# Nanobody design against a molybdenum cofactor biosynthesis protein F domain

The target is a molybdenum cofactor biosynthesis protein F N-terminal domain-containing protein from Gammaproteobacteria.

Target sequence: MNIQRILLLVLALFISNANAAESELNELVEKTRKLNGTTISYEYTSGKAYNVKFEEAGVSYRYLTGSKPALWWGPFPYQAFEVEDNVFMAAWFEQGYGDYVTLLVNLNNNLLYGSAILRGEDVHFHGAKINTISRSKHAE

Starting nanobody, numbered sequentially along the chain: EVQLVESGGGVVQPGGSLRLSCVASRIDFSTNIMAWYRQTPGNQRDWLATILTNGRAFYADSVKGRFTVSRDNAKNTVYLQMNSLRPEDTALYYCRDLDNDYWGQGTLVTVSS

The predicted pose of the binder on its target:
Amino acid sequence: MNIQRILLLVLALFISNANAAESELNELVEKTRKLNGTTISYEYTSGKAYNVKFEEAGVSYRYLTGSKPALWWGPFPYQAFEVEDNVFMAAWFEQGYGDYVTLLVNLNNNLLYGSAILRGEDVHFHGAKINTISRSKHAE
Amino acid sequence: EVQLVESGGGVVQPGGSLRLSCVASRIDFSTNIMAWYRQTPGNQRDWLATILTNGRAFYADSVKGRFTVSRDNAKNTVYLQMNSLRPEDTALYYCRDLDNDYWGQGTLVTVSS
Repeated sequence: MNIQRILLLVLALFISNANAAESELNELVEKTRKLNGTTISYEYTSGKAYNVKFEEAGVSYRYLTGSKPALWWGPFPYQAFEVEDNVFMAAWFEQGYGDYVTLLVNLNNNLLYGSAILRGEDVHFHGAKINTISRSKHAE
Repeated sequence: EVQLVESGGGVVQPGGSLRLSCVASRIDFSTNIMAWYRQTPGNQRDWLATILTNGRAFYADSVKGRFTVSRDNAKNTVYLQMNSLRPEDTALYYCRDLDNDYWGQGTLVTVSS
């Protein structure tokens, strides 16, 4: 293999590595819709439990430990990152209530962490166990 | 048509026990969250318990410790074991599919001496 072939191989490796690094960075900053079609139930250490579903129209939830467990709140538009395979950081603003919610959802180990500010004054920060996961085929 | 059919209601003395069943037809409810409710005349249906697809259950304070919900997904059946029954537990008891919003027709439980 002559010097020109070696130089071309080295240049191809540099271009390939640069393209791979740029692709990884773009994936890190890209938001995901992979949660669409996912419904989970989770239970905080306080004993309060929720059923949450993610759809193209937004996130909706219901209180499984409340007196009206069939009542859905939402949908609220949401954004999410897939921070690792099957680990999601999702957040939304609940228009009309002044609430902001962030969930870190780990579908690999069935743990969830919730951060919320309610009505601009009540801070909630809790860990939860995911009890059930249901994923439908995504309808966009 | 989906049907939920409750059974096992009857007359029992205070302190007694009953086991209710709710059988679903035309659906596989193994993927559905199920609930029990009760209703006295002139009142709204009151939520009693919710059971997740994996058997994890949650209860209203009024029945916690006395009632137990369970499910047998292979039989499309949800159960409500009611212990330490009181006269105020007298009601029509309904099961509900929370995911599809179906109701049964109810089974009557009467607790009287």

All structures and binding outcomes here are computer predictions, not measurements.

## CDR1 and the neighbouring loops

Step 1. What does the binder change Ile33Asn do to binding?

Prediction: It impairs binding severely. In the starting design, CDR1's Ile33 only grazes target Asn51, Arg62 and Leu64, yet with Asn the model finds no reliable pose. A small polar amide may suit the surface near Leu64 poorly. The starting design remains the template, the best design so far.

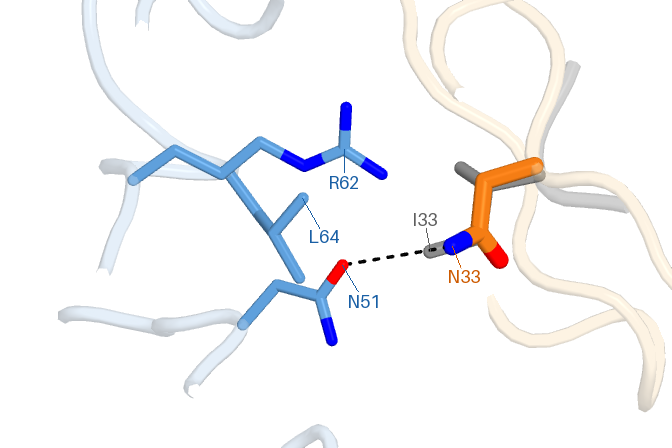
Ile33Asn near target Asn51, Arg62 and Leu64, with the old side chain gray, the new one orange and target residues blue. Each close-up shows one of several predicted models, with close polar atoms joined by dashes; a bond that most other predictions lack is treated as absent in the text.

Step 2. Is Asn54Lys with Leu98Phe and Asp99Glu an upgrade over the template?

Prediction: No, it is a large downgrade, with no dependable pose. In the template, CDR2's Asn54 hydrogen-bonds to the backbone of target Asn131. In CDR3, Leu98 lies against target Pro69 and Ala70, and its backbone hydrogen-bonds to target Arg62, which also forms a salt bridge with Asp99. All three replacements are larger and may disturb this fit.

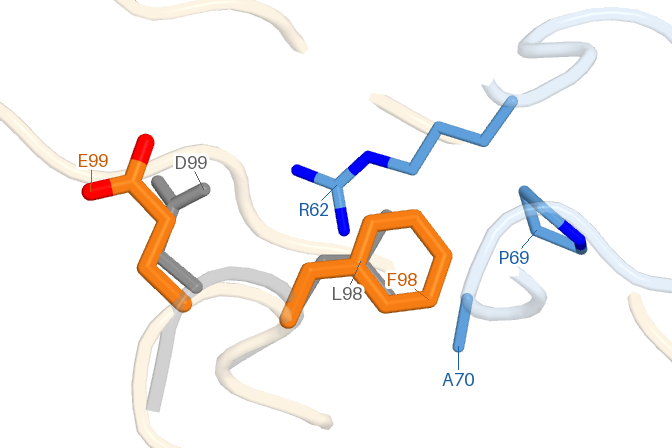
Leu98Phe and Asp99Glu, overlaid on the template's pose, near target Arg62, Pro69 and Ala70.

Step 3. How would Ile33Phe, Phe58Trp and Leu98Phe alter engagement with the target?

Prediction: Engagement weakens sharply, and the pose becomes uncertain. In the template, CDR2's Phe58 rests on target Glu43, Ala49, Leu64 and Thr65. Added bulk there or at position 98 could crowd the interface, though no single change can be blamed.

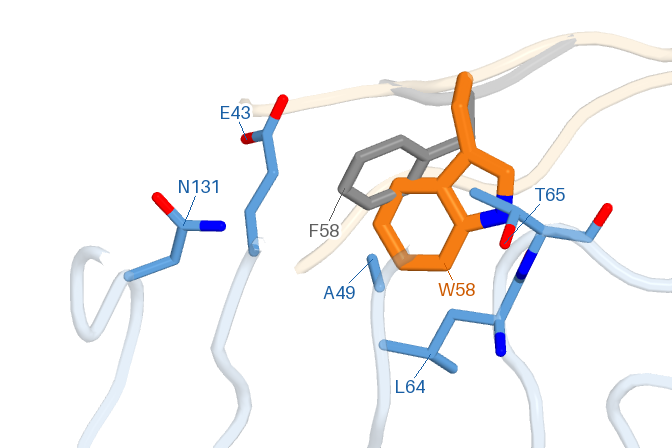
Phe58Trp, overlaid on the template's pose, near target Glu43, Ala49, Leu64 and Thr65.

Step 4. Briefly: Ile33Phe alone, and binding?

Prediction: Essentially no effect, so the template stays. The ring settles against target Ser41, Asn51 and Leu64, making firmer contact than Ile without a clear gain. Since Phe33 is tolerated, the loss in step 3 probably involves position 58, position 98 or both.

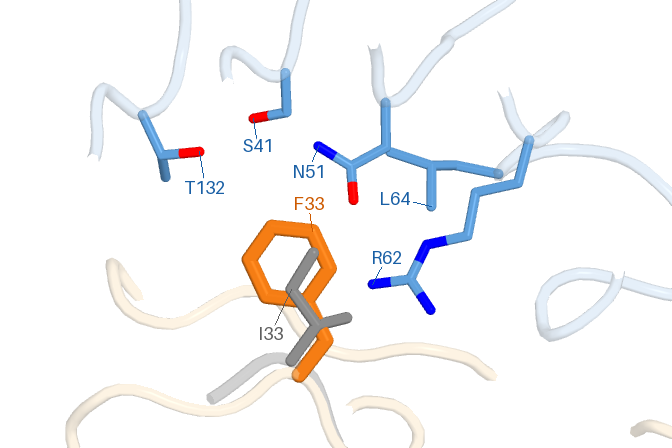
Ile33Phe near target Ser41, Asn51 and Leu64.

## CDR2 and the target's strands

Step 5. Is Asn54Thr an upgrade over the template?

Prediction: No, it is a steep downgrade, and the binder cannot be placed with confidence. Asn54 hydrogen-bonds to the backbone of target Asn131 and leans on Thr132. Thr is also polar, but its shorter, branched side chain may be unable to reproduce that geometry.

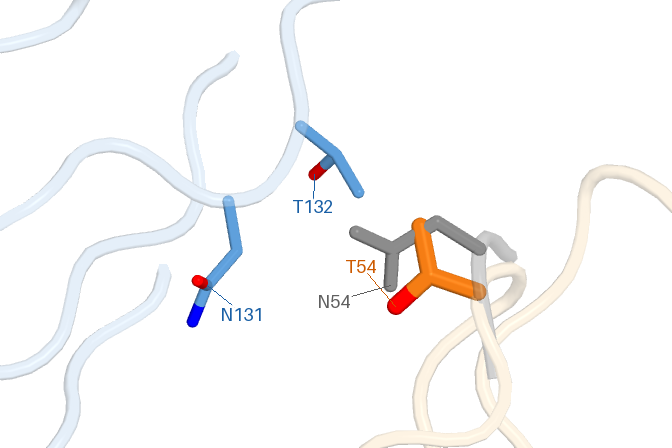
Asn54Thr near target Asn131 and Thr132.

Step 6. How would Arg56Tyr with Phe58Leu affect engagement?

Prediction: It weakens engagement greatly, leaving no trustworthy pose. Tyr lacks the charge for Arg56's salt bridge with target Glu43, and Leu lacks the flat ring that Phe58 lays over target Ala49 and Leu64. Either loss could contribute.

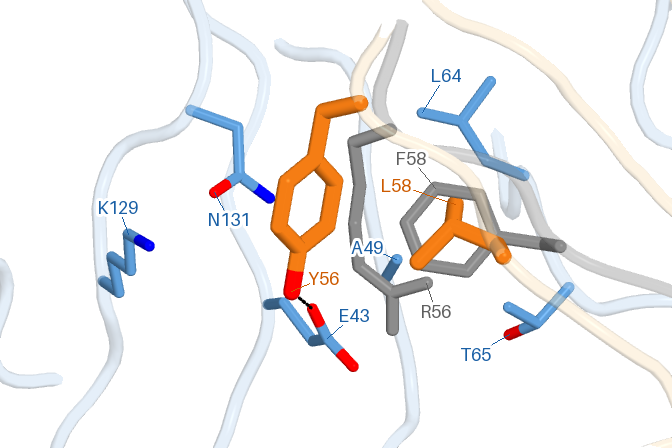
Arg56Tyr and Phe58Leu near target Glu43, Ala49, Leu64 and Thr65.

## Contacts across the three CDRs

Step 7. What does Ile33Phe with Arg96Lys do to binding?

Prediction: It improves binding, and this variant becomes the template. Phe33 again meets target Ser41, Asn51 and Leu64, while CDR3's position 96 only brushes target Ala70 as either Arg or Lys. Phe33 alone is neutral, so Lys96 seems to help in its company, although the contacts do not show how.

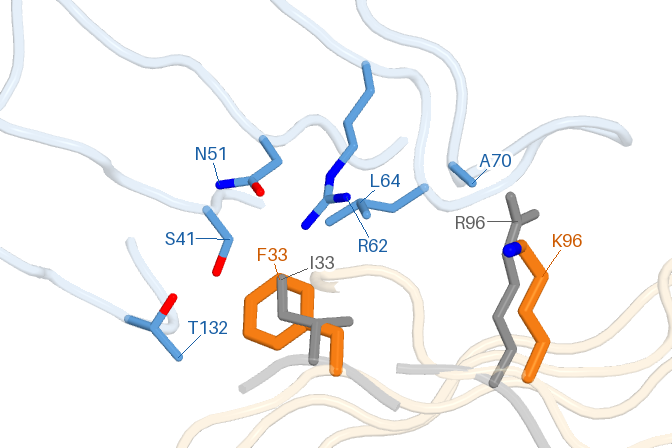
Ile33Phe and Arg96Lys near target Ser41, Asn51, Leu64 and Ala70.

Step 8. Does Leu52Phe with Phe58Leu upgrade the template?

Prediction: No, it is a major downgrade, without a convincing pose. In the template, CDR2's Leu52 sits against target Asn131 and Thr132, where a ring may be too bulky. Phe58Leu also appears in step 6, which casts suspicion on it without isolating it.

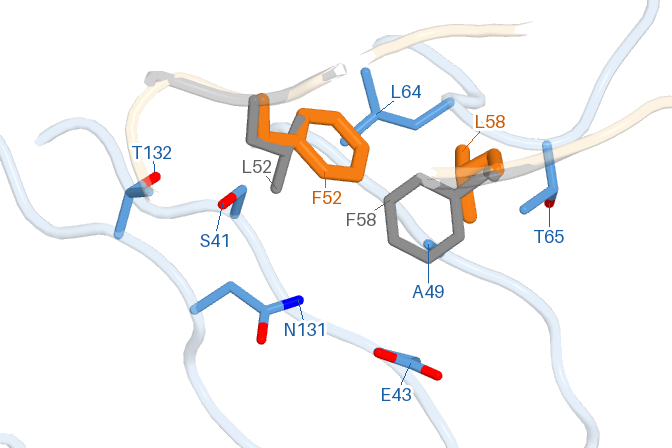
Leu52Phe and Phe58Leu, overlaid on the template's pose, near target Glu43, Ala49, Asn131 and Thr132.

Step 9. How would Phe33Ile with Arg56Tyr alter engagement?

Prediction: It weakens engagement, though a pose survives. Ile33 gives up the ring's packing and only skims target Asn51 and Arg62. Tyr56 hydrogen-bonds to target Glu43 and lies against it and Asn131, while the binder's Leu52 gains contact with target Ser41. These additions apparently cannot offset the lost ring and salt bridge together.

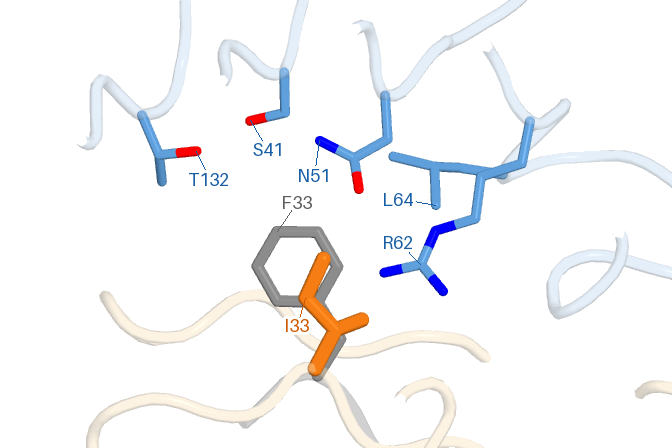
Phe33Ile near target Ser41, Asn51, Arg62 and Leu64.

Step 10. Briefly: Phe33Ile, Leu98Ile and Asp99Thr, and binding?

Prediction: They impair it heavily, and no firm pose emerges. Beyond the loss of the Phe33 ring, neutral Thr99 cannot form a salt bridge with target Arg62. Ile98 branches close to the backbone and might also disturb the neighbouring hydrogen bond to Arg62.

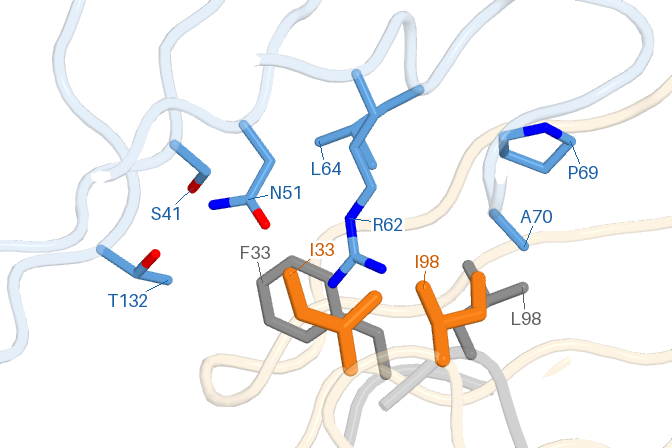
Phe33Ile and Leu98Ile near target Asn51, Arg62, Pro69 and Ala70.

## The surface around target Glu43

Step 11. Is Arg56Gln with Phe58Arg an upgrade over the template?

Prediction: No, it is a large downgrade, and the pose is unresolved. The pair moves the positive charge from position 56, where it pairs with target Glu43, to position 58. A flexible, charged chain probably substitutes poorly for a ring over target Ala49 and Thr65.

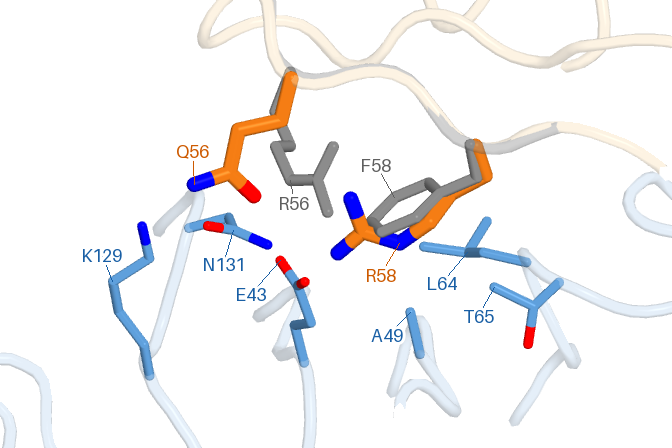
Arg56Gln and Phe58Arg, overlaid on the template's pose, near target Glu43, Ala49 and Thr65.

Step 12. How would Phe58Tyr affect engagement?

Prediction: It strengthens engagement, and Tyr58 joins the template. The ring keeps its contacts with target Glu43, Ala49 and Thr65, also meets Leu64, and now hydrogen-bonds to Glu43 and Asn131. The added hydroxyl likely explains the gain, satisfying polar neighbours while preserving the ring's shape. The binder's Leu52 loses contact with target Asn131.

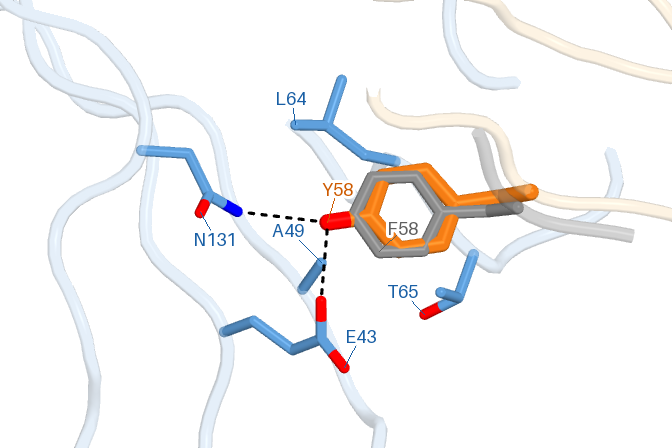
Phe58Tyr near target Glu43, Ala49, Leu64, Thr65 and Asn131.

Step 13. What do Arg56Tyr, Tyr58Phe and Leu98Tyr do to binding?

Prediction: They impair it severely, with no credible pose. The first two remove the salt bridge and the hydroxyl that engage target Glu43. The third puts a large ring where Leu98 fits against target Arg62, Pro69 and Ala70. Their separate effects are unknown.

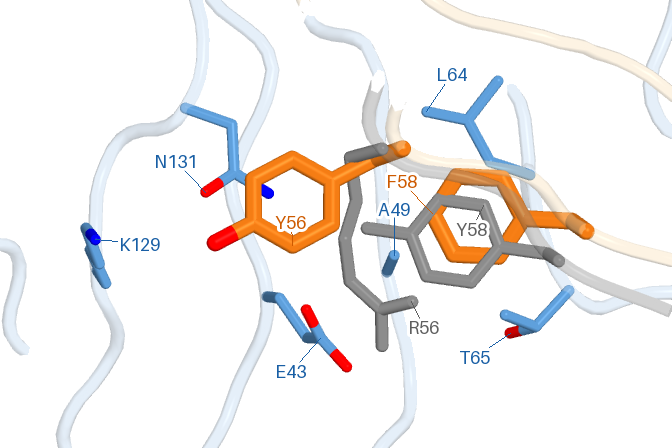
Arg56Tyr and Tyr58Phe near target Glu43, Ala49 and Asn131.

## The target loop around Pro69

Step 14. Is Tyr58Gly with Leu98Tyr an upgrade over the template?

Prediction: No, it is a steep downgrade, and the binder's placement is again uncertain. Gly58 has no side chain to pack or hydrogen-bond with, and Tyr98 may crowd the target loop. Every variant with an aromatic at 98 fares badly, but each also carries other changes.

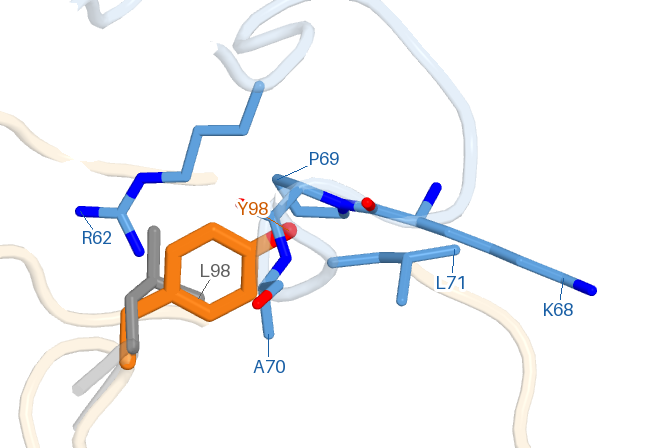
Leu98Tyr, overlaid on the template's pose, near target Arg62, Pro69 and Ala70.

Step 15. How would Thr50Ser alter engagement?

Prediction: It leaves engagement about the same, so the template stays. This CDR2 position makes only glancing contact with target Pro69 as either residue, so the methyl group seems dispensable. The binder's Leu98 stops packing against target Arg62, with no clear cost.

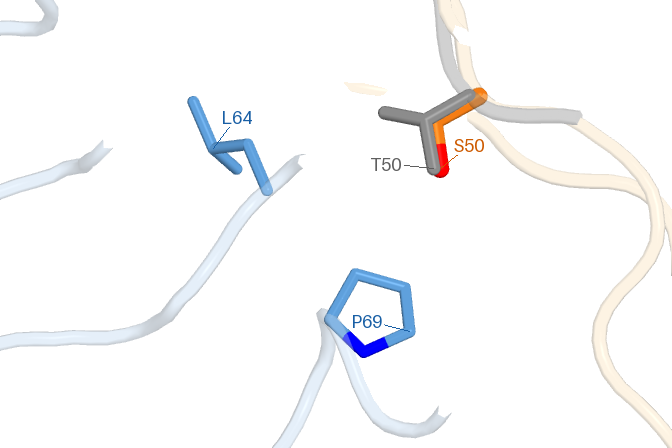
Thr50Ser near target Leu64 and Pro69.

Step 16. Briefly: Asn32Arg, Thr50Ser and Lys96Arg, and binding?

Prediction: They improve it, and all three enter the template. CDR1's position 32 has no lasting target contact before or after, while positions 50 and 96 still only graze target Pro69 and Ala70, respectively. The contacts do not explain the gain. Ser50 alone is neutral, and the other two changes are not separated.

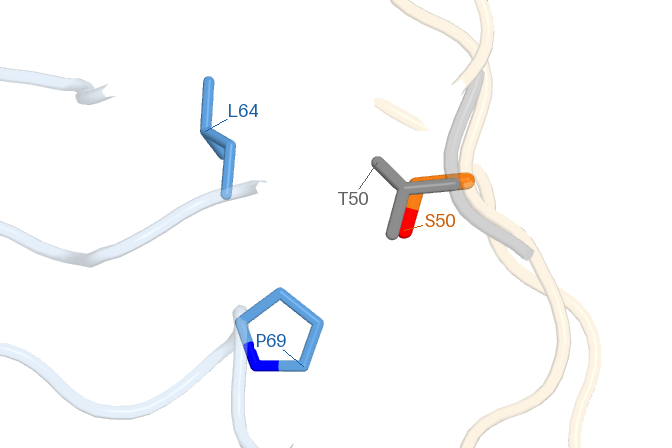
Thr50Ser near target Leu64 and Pro69.

## What the target wants

The best design overall comes from step 16: EVQLVESGGGVVQPGGSLRLSCVASRIDFSTRFMAWYRQTPGNQRDWLASILTNGRAYYADSVKGRFTVSRDNAKNTVYLQMNSLRPEDTALYYCRDLDNDYWGQGTLVTVSS

It differs from the start by Asn32Arg, Ile33Phe, Thr50Ser and Phe58Tyr, with position 96 back to Arg. Its modelled interface is confident, and its predicted binding is far better than the starting design's.

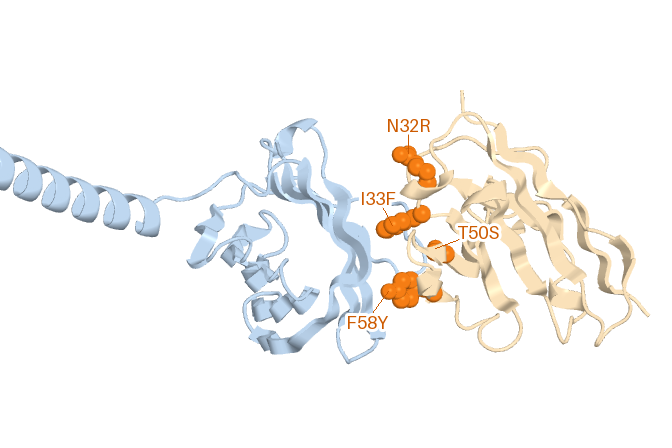
The final complex, with the target pale blue, the binder pale orange and side chains that differ from the start as orange spheres.

In CDR2, the predictions favor Tyr58, whose ring covers target Ala49, Leu64 and Thr65 while its hydroxyl reaches Glu43 and Asn131. They also favor keeping positively charged Arg56 opposite target Glu43, the Asn54 amide at the backbone of target Asn131, and aliphatic Leu52 against target Leu64 and Thr132.

In CDR3, they favor Leu98 against target Arg62, Pro69 and Ala70, and acidic Asp99, which pairs with Arg62 and, in the final design, hydrogen-bonds to target Trp72. Position 33 appears to need a hydrophobic side chain, with Phe packing more fully than Ile. Framework Trp47, never varied, supplies a broad ring against target Gly66, Ser67 and Pro69. Positions 32, 50 and 96 make little or no contact and tolerate the changes tried.

The predictions argue most directly against Asn at 33 and Thr at 54. On evidence from combined changes only, they also discourage removing the charges at 56 and 99, lengthening Asp99, replacing Leu52 or Leu98 with an aromatic, and using Trp or a nonaromatic residue at 58.